Interviewer: How does an antibody grip a site where exposed aromatic rings and small hydrophobic side chains lie among charges? It has to cover the greasy surface while leaving the charged groups either water or a partner.

The target is a disulfide oxidoreductase: MELTVYGAEAVCASCVQAPPSKATAEWLEAALLRKFGKSVTVRYVDVNKPATDEDRYYCGKILEDAYFYPLVVAGNEVLGEGFISLKPVVQYYTRQGLIPLEQKTDTP

The starting antibody Fv, numbered sequentially along each chain, is: VH: QVQLQQSGPRLVRPSQTLSLTCAISGDSVDTTLIPWSWIRQSPSRGLEWLGRTIKLLRVYNDYAVSVKSRITVNPDTSRNQFTLQLNSVTPEDTALYYCARAAEGDYPYAASLAYWGQGTLVTVSS VL: QSALTQPASVSGSPGQSITISCTGTSSDVGGLAFVSWYQQHPDKAPKVLLYEASKRPSGVSSRFSGSKSGNTASLTISGLQAEDQADYHCSSYAYGDFAVFGGGTKLTVL

Modelled complex:
Amino acid sequence: MELTVYGAEAVCASCVQAPPSKATAEWLEAALLRKFGKSVTVRYVDVNKPATDEDRYYCGKILEDAYFYPLVVAGNEVLGEGFISLKPVVQYYTRQGLIPLEQKTDTP
Amino acid sequence: QVQLQQSGPRLVRPSQTLSLTCAISGDSVDTTLIPWSWIRQSPSRGLEWLGRTIKLLRVYNDYAVSVKSRITVNPDTSRNQFTLQLNSVTPEDTALYYCARAAEGDYPYAASLAYWGQGTLVTVSS
Amino acid sequence: QSALTQPASVSGSPGQSITISCTGTSSDVGGLAFVSWYQQHPDKAPKVLLYEASKRPSGVSSRFSGSKSGNTASLTISGLQAEDQADYHCSSYAYGDFAVFGGGTKLTVL
């Protein structure tokens, strides 16, 4: 199941917004590879360049302020918006049958 | 166990570049999803986050707005360390400088700072 | 100026409970639950007490608790002990600066 991150390339240093959208997509891909030991394809879509009907729907929702970017979607299910949590994404792929590698939380 | 050991000069002249090094043991600077950060502390401003380096699929660097035009943070995998360079310093850059490793978790961008170096007091003065 | 407002000092007697506030805006403390608290003894680096507003790392006493309401996070220390005398710093995620700190609170145990 492909993970799609919808976002914009602009970085606003004075905005109180989520981290840059493309960096979020790259973070999610790295995190999922580390968590599952298998590549999960993460597709980044600029909100102004939708390619599919699903892309046009979600990009439209972002442009009308119904969702914040970056917006994270898989299987037509919104997994996060704005400040992305890894947990809902991991839970989604676990439900899809991927088995997490055991990892320790690094808490002081 | 993760340990951070700082080194660098303790006196820097105005207009020069402040350079500090943070050597890492018990972990690798190239470990993915771990932010490696620089923080400073002064009586007038308290604790102040300066910047970080993080390895994802590639290296990303993020810097505080207040110093973004003057700061560079670089990882060095061959020496297992990361460095701070702060250009064009003034006496207002006098502070106790810390390096830190963030906790591993779901939110690397918002993670608490779990491991700290011993601190380096840097004085900027003629 | 620090981005987050903390009282400059608080005091208490052994056995009492004290609360330290940390006030920001809807764009940091009030937005997401990424508030951390650090304890700093003299001449030492800060140590994490709480993360995500109320979660304790392994090894941190349950005497330390945290909460968040609106734009204000609170650290509560119950059963105050002499070794709790230290500086306490809050931090929050904020876009662009990634971490903003309060000005710090000096706790005196009388």
């Amino acid at each position: 199941m492909e993970l799609t991150v919808y976002g914009a390339e602009a970085v606003c240093a004075s905005c109180v917004q989520a981290p840059p959208s493309k960096a979020t997509a790259e973070w999610l891909e790295a995190a999922l590879l580390r968590k599952f030991g298998k590549s999960v394809t993460v597709r980044y879509v600029d909100v102004n360049k939708p390619a599919t009907d699903e892309d046009r729907y979600y990009c439209g929702k972002i442009l009308e302020d119904a969702y914040f970017y970056p917006l994270v979607v898989a299987g037509n299910e919104v997994l996060g918006e704005g400040f992305i949590s890894l947990k809902p994404v991991v839970q989604y792929y676990t439900r899809q049958g991927l088995i997490p590698l055991e990892q320790k939380t690094d808490t002081p | 166990q993760v340990q951070l050991q700082q080194s660098g000069p303790r006196l820097v002249r105005p207009s020069q570049t402040l350079s500090l090094t943070c050597a890492i043991s018990g972990d690798s600077v190239d470990t993915t999803l771990i932010p490696w950060s620089w923080i400073r502390q002064s009586p007038s401003r308290g604790l102040e986050w300066l910047g970080r380096t993080i390895k994802l699929l590639r290296v990303y660097n993020d810097y505080a707005v207040s110093v973004k035009s003057r700061i560079t943070v670089n990882p060095d995998t061959s020496r297992n360390q990361f460095t701070l360079q702060l250009n064009s310093v003034t006496p207002e850059d006098t502070a106790l400088y810390y390096c830190a490793r963030a906790a591993e978790g779901d939110y690397p961008y918002a993670a608490s700072l779990a491991y700290w170096g011993q601190g380096t007091l840097v004085t900027v003065s003629s | 100026q620090s981005a987050l407002t903390q009282p400059a000092s608080v005091s208490g007697s052994p056995g009492q409970s004290i609360t330290i506030s940390c006030t920001g805006t809807s764009s940091d403390v009030g937005g997401l639950a990424f508030v951390s608290w650090y304890q700093q003894h003299p001449d030492k680096a800060p140590k994490v007490l709480l993360y995500e507003a109320s979660k304790r790392p392994s090894g941190v006493s349950s005497r330390f608790s945290g909460s968040k309401s609106g734009n204000t996070a609170s650290l509560t220390i119950s059963g105050l002990q002499a070794e709790d005398q230290a500086d306490y710093h809050c931090s929050s995620y904020a876009y662009g600066d990634f971490a903003v700190f309060g000005g710090g609170t000096k706790l005196t145990v009388l």

Designer: At the start, heavy-chain loops cover the target helix bearing W27, A30 and R34, and both chains meet target F83 in a loop. All structures and outcomes here are computed, with no experiment to confirm them.

Interviewer: What does heavy-chain P108F, in CDR-H3, do?

Designer: This mutant is expected to be a much stronger binder and becomes the best design so far. Proline touches target W27, whereas phenylalanine reaches A23 as well, plausibly burying more of the helix. Nearby, heavy-chain D106 gains a backbone hydrogen bond with target L86 and a salt bridge with K87.

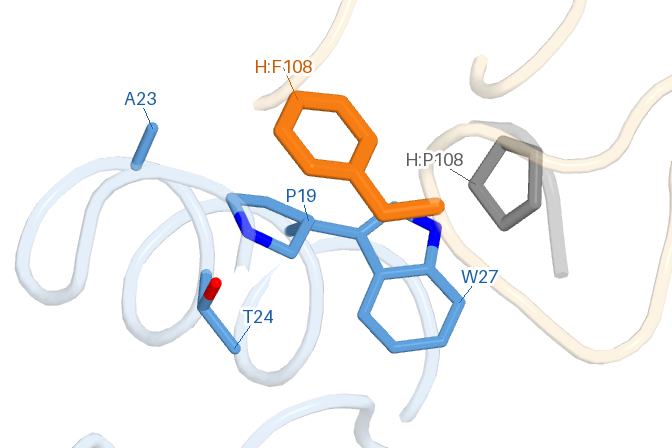
Heavy-chain P108F beside target P19, A23, T24 and W27, with the old side chain gray, the new one orange and target residues blue. Each close-up shows one of several predicted models, with close polar atoms joined by dashes; the discussion ignores those that don't recur across predictions.

Interviewer: Building on that, what about heavy-chain T32H/F108R?

Designer: A much weaker binder is expected, so both are dropped. Histidine in CDR-H1 keeps the backbone hydrogen bond to target R34. Arginine still meets target W27 but loses A23, and its charge may suit that hydrophobic patch poorly, though either substitution could be responsible.

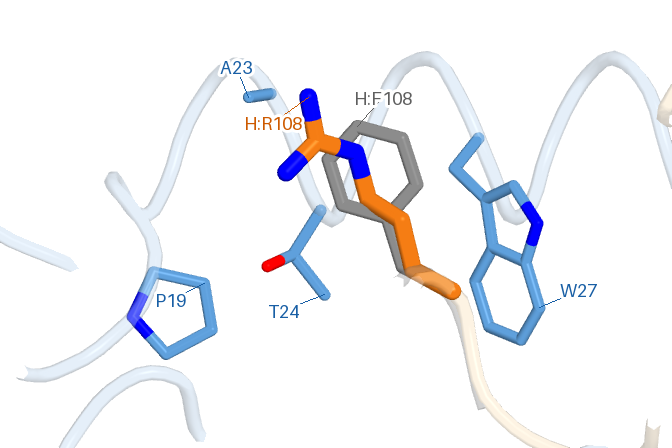
Heavy-chain F108R with target P19, A23, T24 and W27.

Interviewer: And heavy-chain Y60K with light-chain Y95G?

Designer: That pair is expected to give a stronger binder and is carried forward. In CDR-H2, tyrosine only grazes target E26, and lysine grazes A23 and E26, perhaps offering a favorable charge. Glycine in CDR-L3 gives up tyrosine's contacts with target V16 and P20, so packing does not readily explain the gain. Elsewhere, heavy-chain E104 adds a backbone hydrogen bond to target D106.

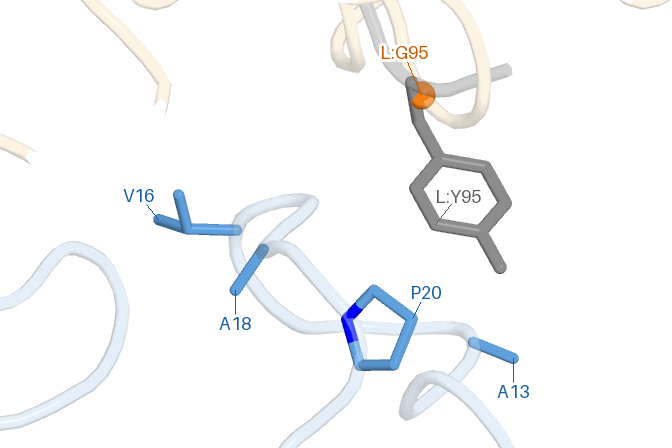
Light-chain Y95G with target A13, V16, A18 and P20.

Interviewer: How does heavy-chain I34N/D106W fare?

Designer: It is expected to be a weaker binder than the best design so far and is set aside. Asparagine loses isoleucine's faint contact with target D106. Tryptophan keeps the backbone bond to target L86 and the K87 contact, and adds packing against L86, but removes a negative charge near that lysine. Heavy-chain E104 also loses its backbone bond, so several causes are possible.

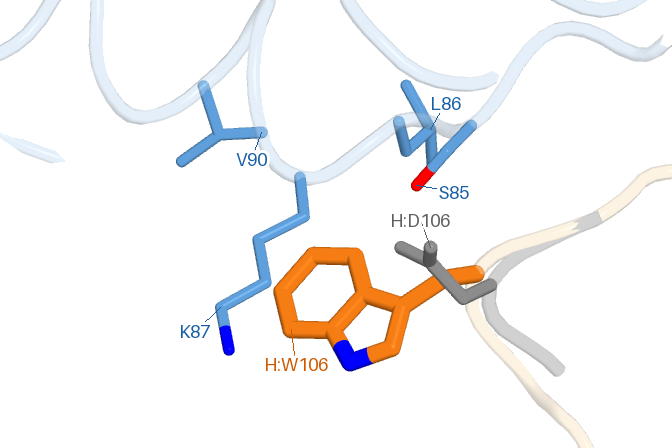
Heavy-chain D106W with target S85, L86, K87 and V90.

Interviewer: What happens with heavy-chain T32I plus light-chain F34Y?

Designer: The expectation is a much weaker binder, and neither stays. Isoleucine retains the backbone bond to target R34 and adds packing against A30 and R34. In CDR-L1, phenylalanine rests against target F83, while tyrosine hardly reaches it. The added hydroxyl may disturb that ring contact, but its effect is not isolated.

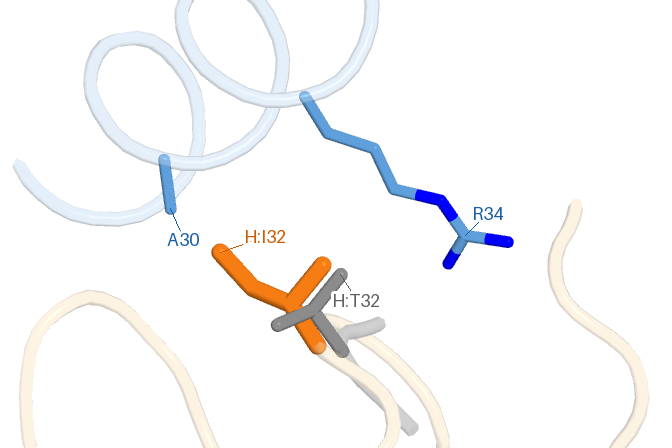
Heavy-chain T32I with target A30 and R34.

Interviewer: What about heavy-chain E104D with light-chain Y51R?

Designer: This is expected to be a weaker binder and is not kept. Glutamate's salt bridge to target R34 and backbone bond to target D106 both vanish with the shorter aspartate. In the light-chain framework, arginine loses tyrosine's contact with target P108. The antibody also shifts on the target, making blame hard to assign.

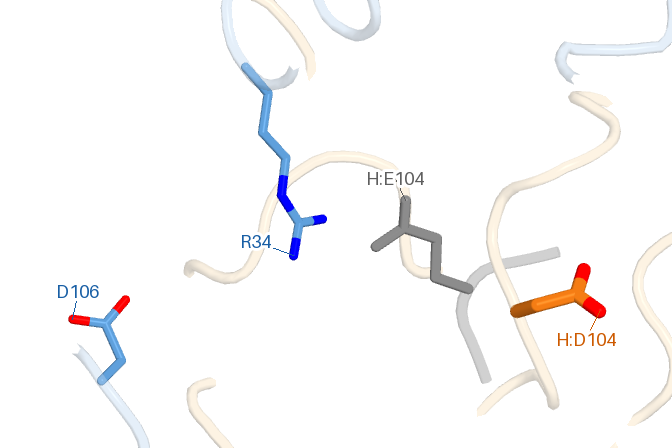
Heavy-chain E104D with target R34 and D106.

Interviewer: And heavy-chain F108Y alone?

Designer: It is expected to be about as strong a binder, so phenylalanine stays. Both rings contact target P19, A23 and W27, suggesting that the ring does the work and the hydroxyl adds little.

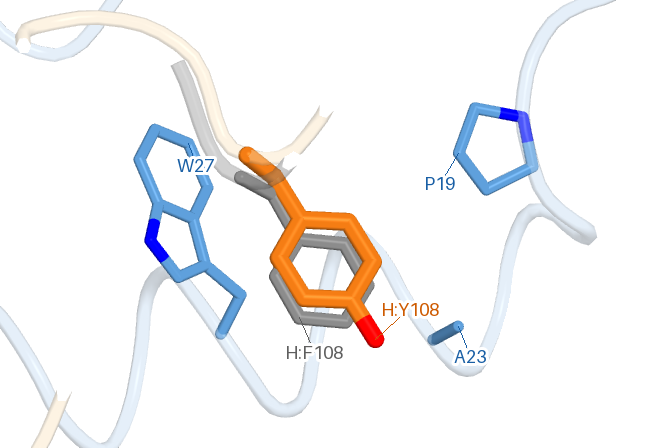
Heavy-chain F108Y with target P19, A23 and W27.

Interviewer: What comes of heavy-chain Y109P with light-chain F34M?

Designer: Predicted binding is essentially unchanged, and neither is adopted. Proline keeps tyrosine's contacts with target P19 and F83 but loses its hydrogen bonds to the backbone of F83 and I84. Methionine covers target F83 as phenylalanine does. New contacts, from heavy-chain K60 to target A23 and heavy-chain F108 to target T24, may compensate for the lost bonds.

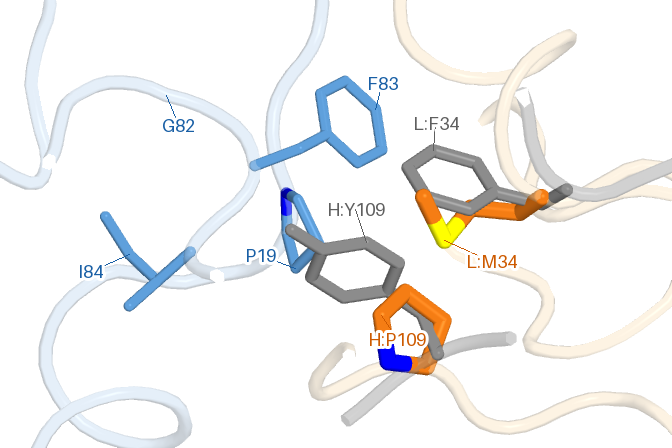
Heavy-chain Y109P and light-chain F34M with target P19, G82, F83 and I84.

Interviewer: How about heavy-chain L56G/F108Y?

Designer: That mutant is expected to be a much weaker binder and is discarded. Leucine in CDR-H2 spans target E26, W27 and A30, while glycine merely brushes A30. The binding pose moves, and the heavy-chain 108 ring loses target A23. Since F108Y alone is neutral, losing the leucine is the likely cause.

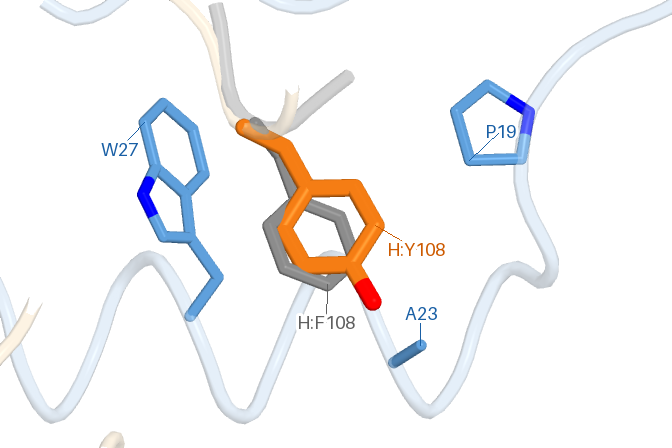
Heavy-chain F108Y beside target P19, A23 and W27.

Interviewer: And heavy-chain L33Y/Y107V?

Designer: It too is expected to be a much weaker binder, so both original residues stay. Heavy-chain L33 lies against target A30, A31 and R34, and heavy-chain Y107 against target I84 and S85. The mutant cannot be placed reliably, so its contacts are unknown. A tyrosine might crowd the helix, but that is conjecture.

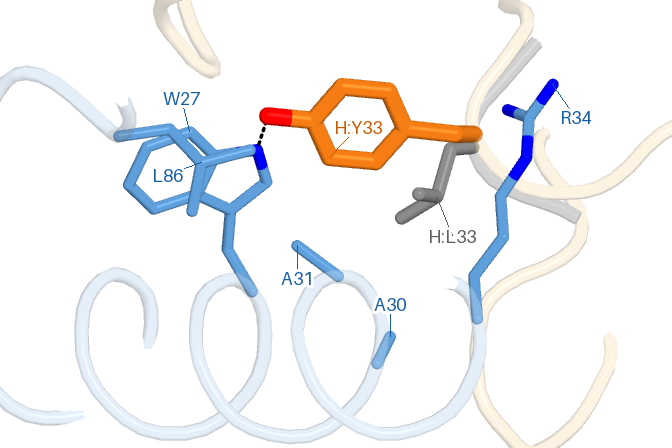
Heavy-chain L33Y with target W27, A30, A31, R34 and L86.

Interviewer: What does heavy-chain Y107T/A111Q do in CDR-H3?

Designer: Expected to be a stronger binder, it becomes the best design so far. Threonine only skims target W27, I84 and S85, where tyrosine sits against the latter two. Neither alanine nor glutamine makes a consistent contact. Heavy-chain Y109 picks up target I84, while light-chain Y93 loses target P19. The loop may settle better, but the contacts offer no clear explanation.

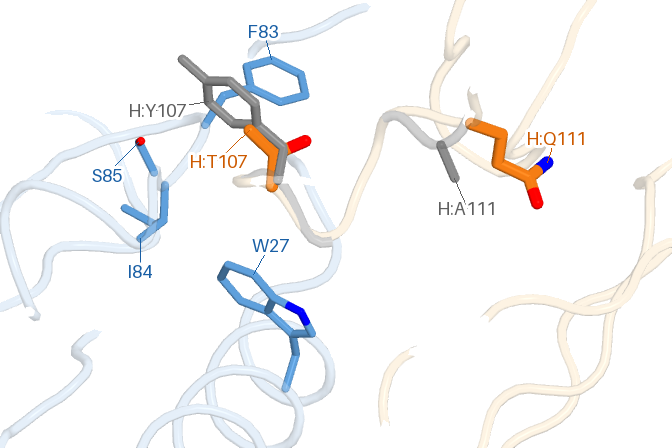
Heavy-chain Y107T/A111Q with target W27, F83, I84 and S85.

Interviewer: On that background, what about heavy-chain E104D by itself?

Designer: A weaker binder is expected, so glutamate remains. Aspartate keeps the salt bridge to target R34 but loses the backbone bond and packing with target D106. Heavy-chain T32 and D106 also lose hydrogen bonds, to target R34 and L86 respectively. Charge is conserved, so glutamate's extra methylene probably supplies useful reach.

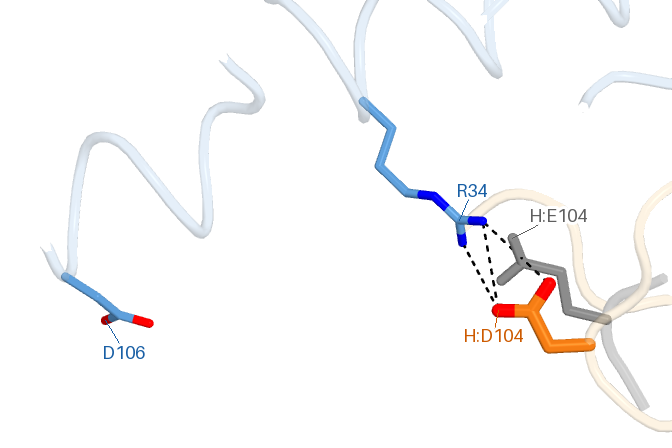
Heavy-chain E104D beside target R34 and D106.

Interviewer: And heavy-chain L33H with light-chain Y93R?

Designer: Together they are expected to make a much weaker binder and are left out. Leucine's contacts with target A30, A31 and R34 and tyrosine's with target F83 are at stake, but the mutant has no dependable modelled pose. Both replacements are more polar and may suit these largely hydrophobic surfaces poorly.

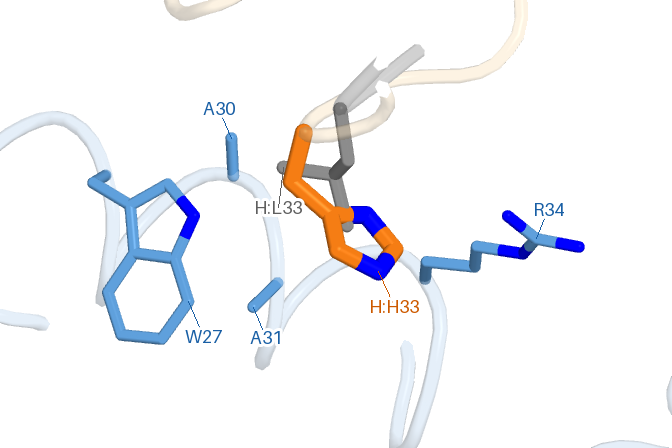
Heavy-chain L33H with target W27, A30, A31 and R34.

Interviewer: What about heavy-chain F108G with light-chain G95Y?

Designer: This mutant is expected to be a weaker binder and goes no further. Glycine loses target A23 and scarcely meets W27, while the restored light-chain tyrosine regains target V16. Heavy-chain L57 also loses target A30. The result fits a preference for a ring at heavy-chain 108, although the tyrosine may contribute.

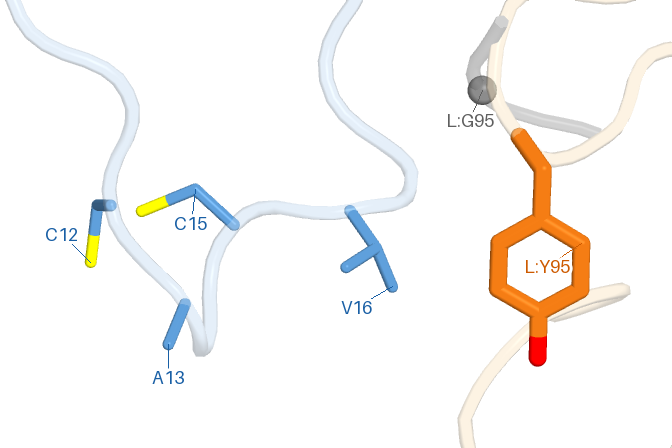
Light-chain G95Y with target C12, A13, C15 and V16.

Interviewer: How does light-chain L32G/Y51G compare?

Designer: It is expected to be neither a stronger nor a weaker binder, so the best design so far stands. Neither original side chain holds a consistent contact in this background, which may explain the tolerance. Light-chain G32 lightly brushes target F83, while light-chain F34 loses its contact there.

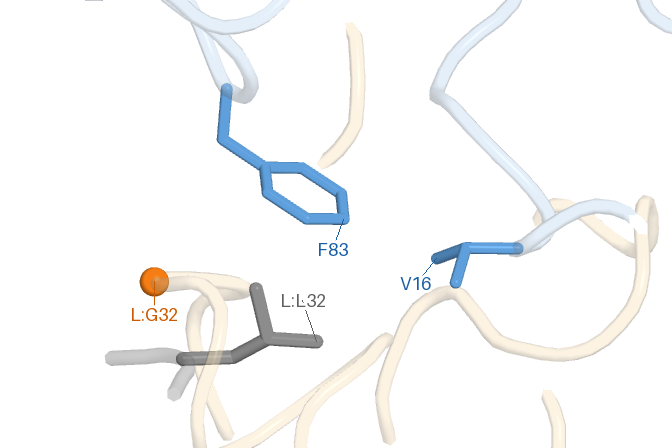
Light-chain L32G with target V16 and F83.

Interviewer: Which design ranks highest overall?

Designer: The one carrying heavy-chain Y60K/Y107T/P108F/A111Q and light-chain Y95G. It is expected to be a much stronger binder than the start, and its interface is confidently predicted.

Its sequence is: VH: QVQLQQSGPRLVRPSQTLSLTCAISGDSVDTTLIPWSWIRQSPSRGLEWLGRTIKLLRVKNDYAVSVKSRITVNPDTSRNQFTLQLNSVTPEDTALYYCARAAEGDTFYAQSLAYWGQGTLVTVSS VL: QSALTQPASVSGSPGQSITISCTGTSSDVGGLAFVSWYQQHPDKAPKVLLYEASKRPSGVSSRFSGSKSGNTASLTISGLQAEDQADYHCSSYAGGDFAVFGGGTKLTVL

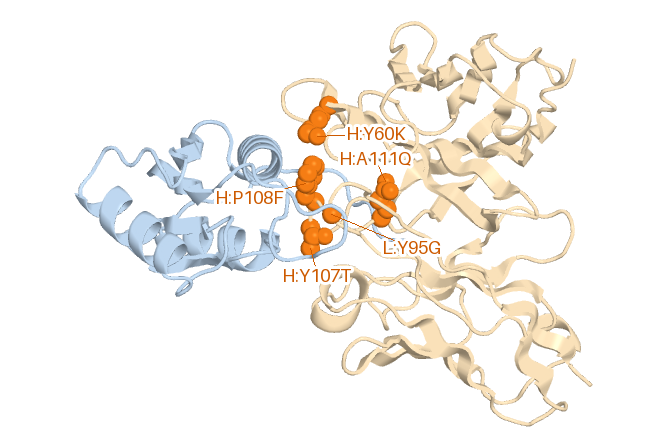
The final complex, with the target pale blue, the binder pale orange and side chains that differ from the start as orange spheres.

Interviewer: So what does this target want from a binder?

Designer: The predictions favor hydrophobic cover for the helix. The clearest case is an aromatic ring at heavy-chain 108, phenylalanine or tyrosine, over target A23 and W27. Leucines at heavy-chain 33 and 56 also appear to matter, though that evidence comes from paired substitutions. Target F83 is covered by heavy-chain Y109 and light-chain F34 and Y93, with proline and methionine tolerated together at the first two.

Among polar contacts, the predictions favor glutamate at heavy-chain 104, linking target R34 and D106. Less certainly, they favor threonine at heavy-chain 32 beside target R34, and aspartate at heavy-chain 106 along target S85 to K87.

They argue against shortening that glutamate and, more tentatively, against glycine at heavy-chain 56 or 108, rings at heavy-chain 33, and arginine facing target W27 or F83. Bulk is not needed everywhere: the top design does without tyrosine at heavy-chain 60 and 107 and at light-chain 95.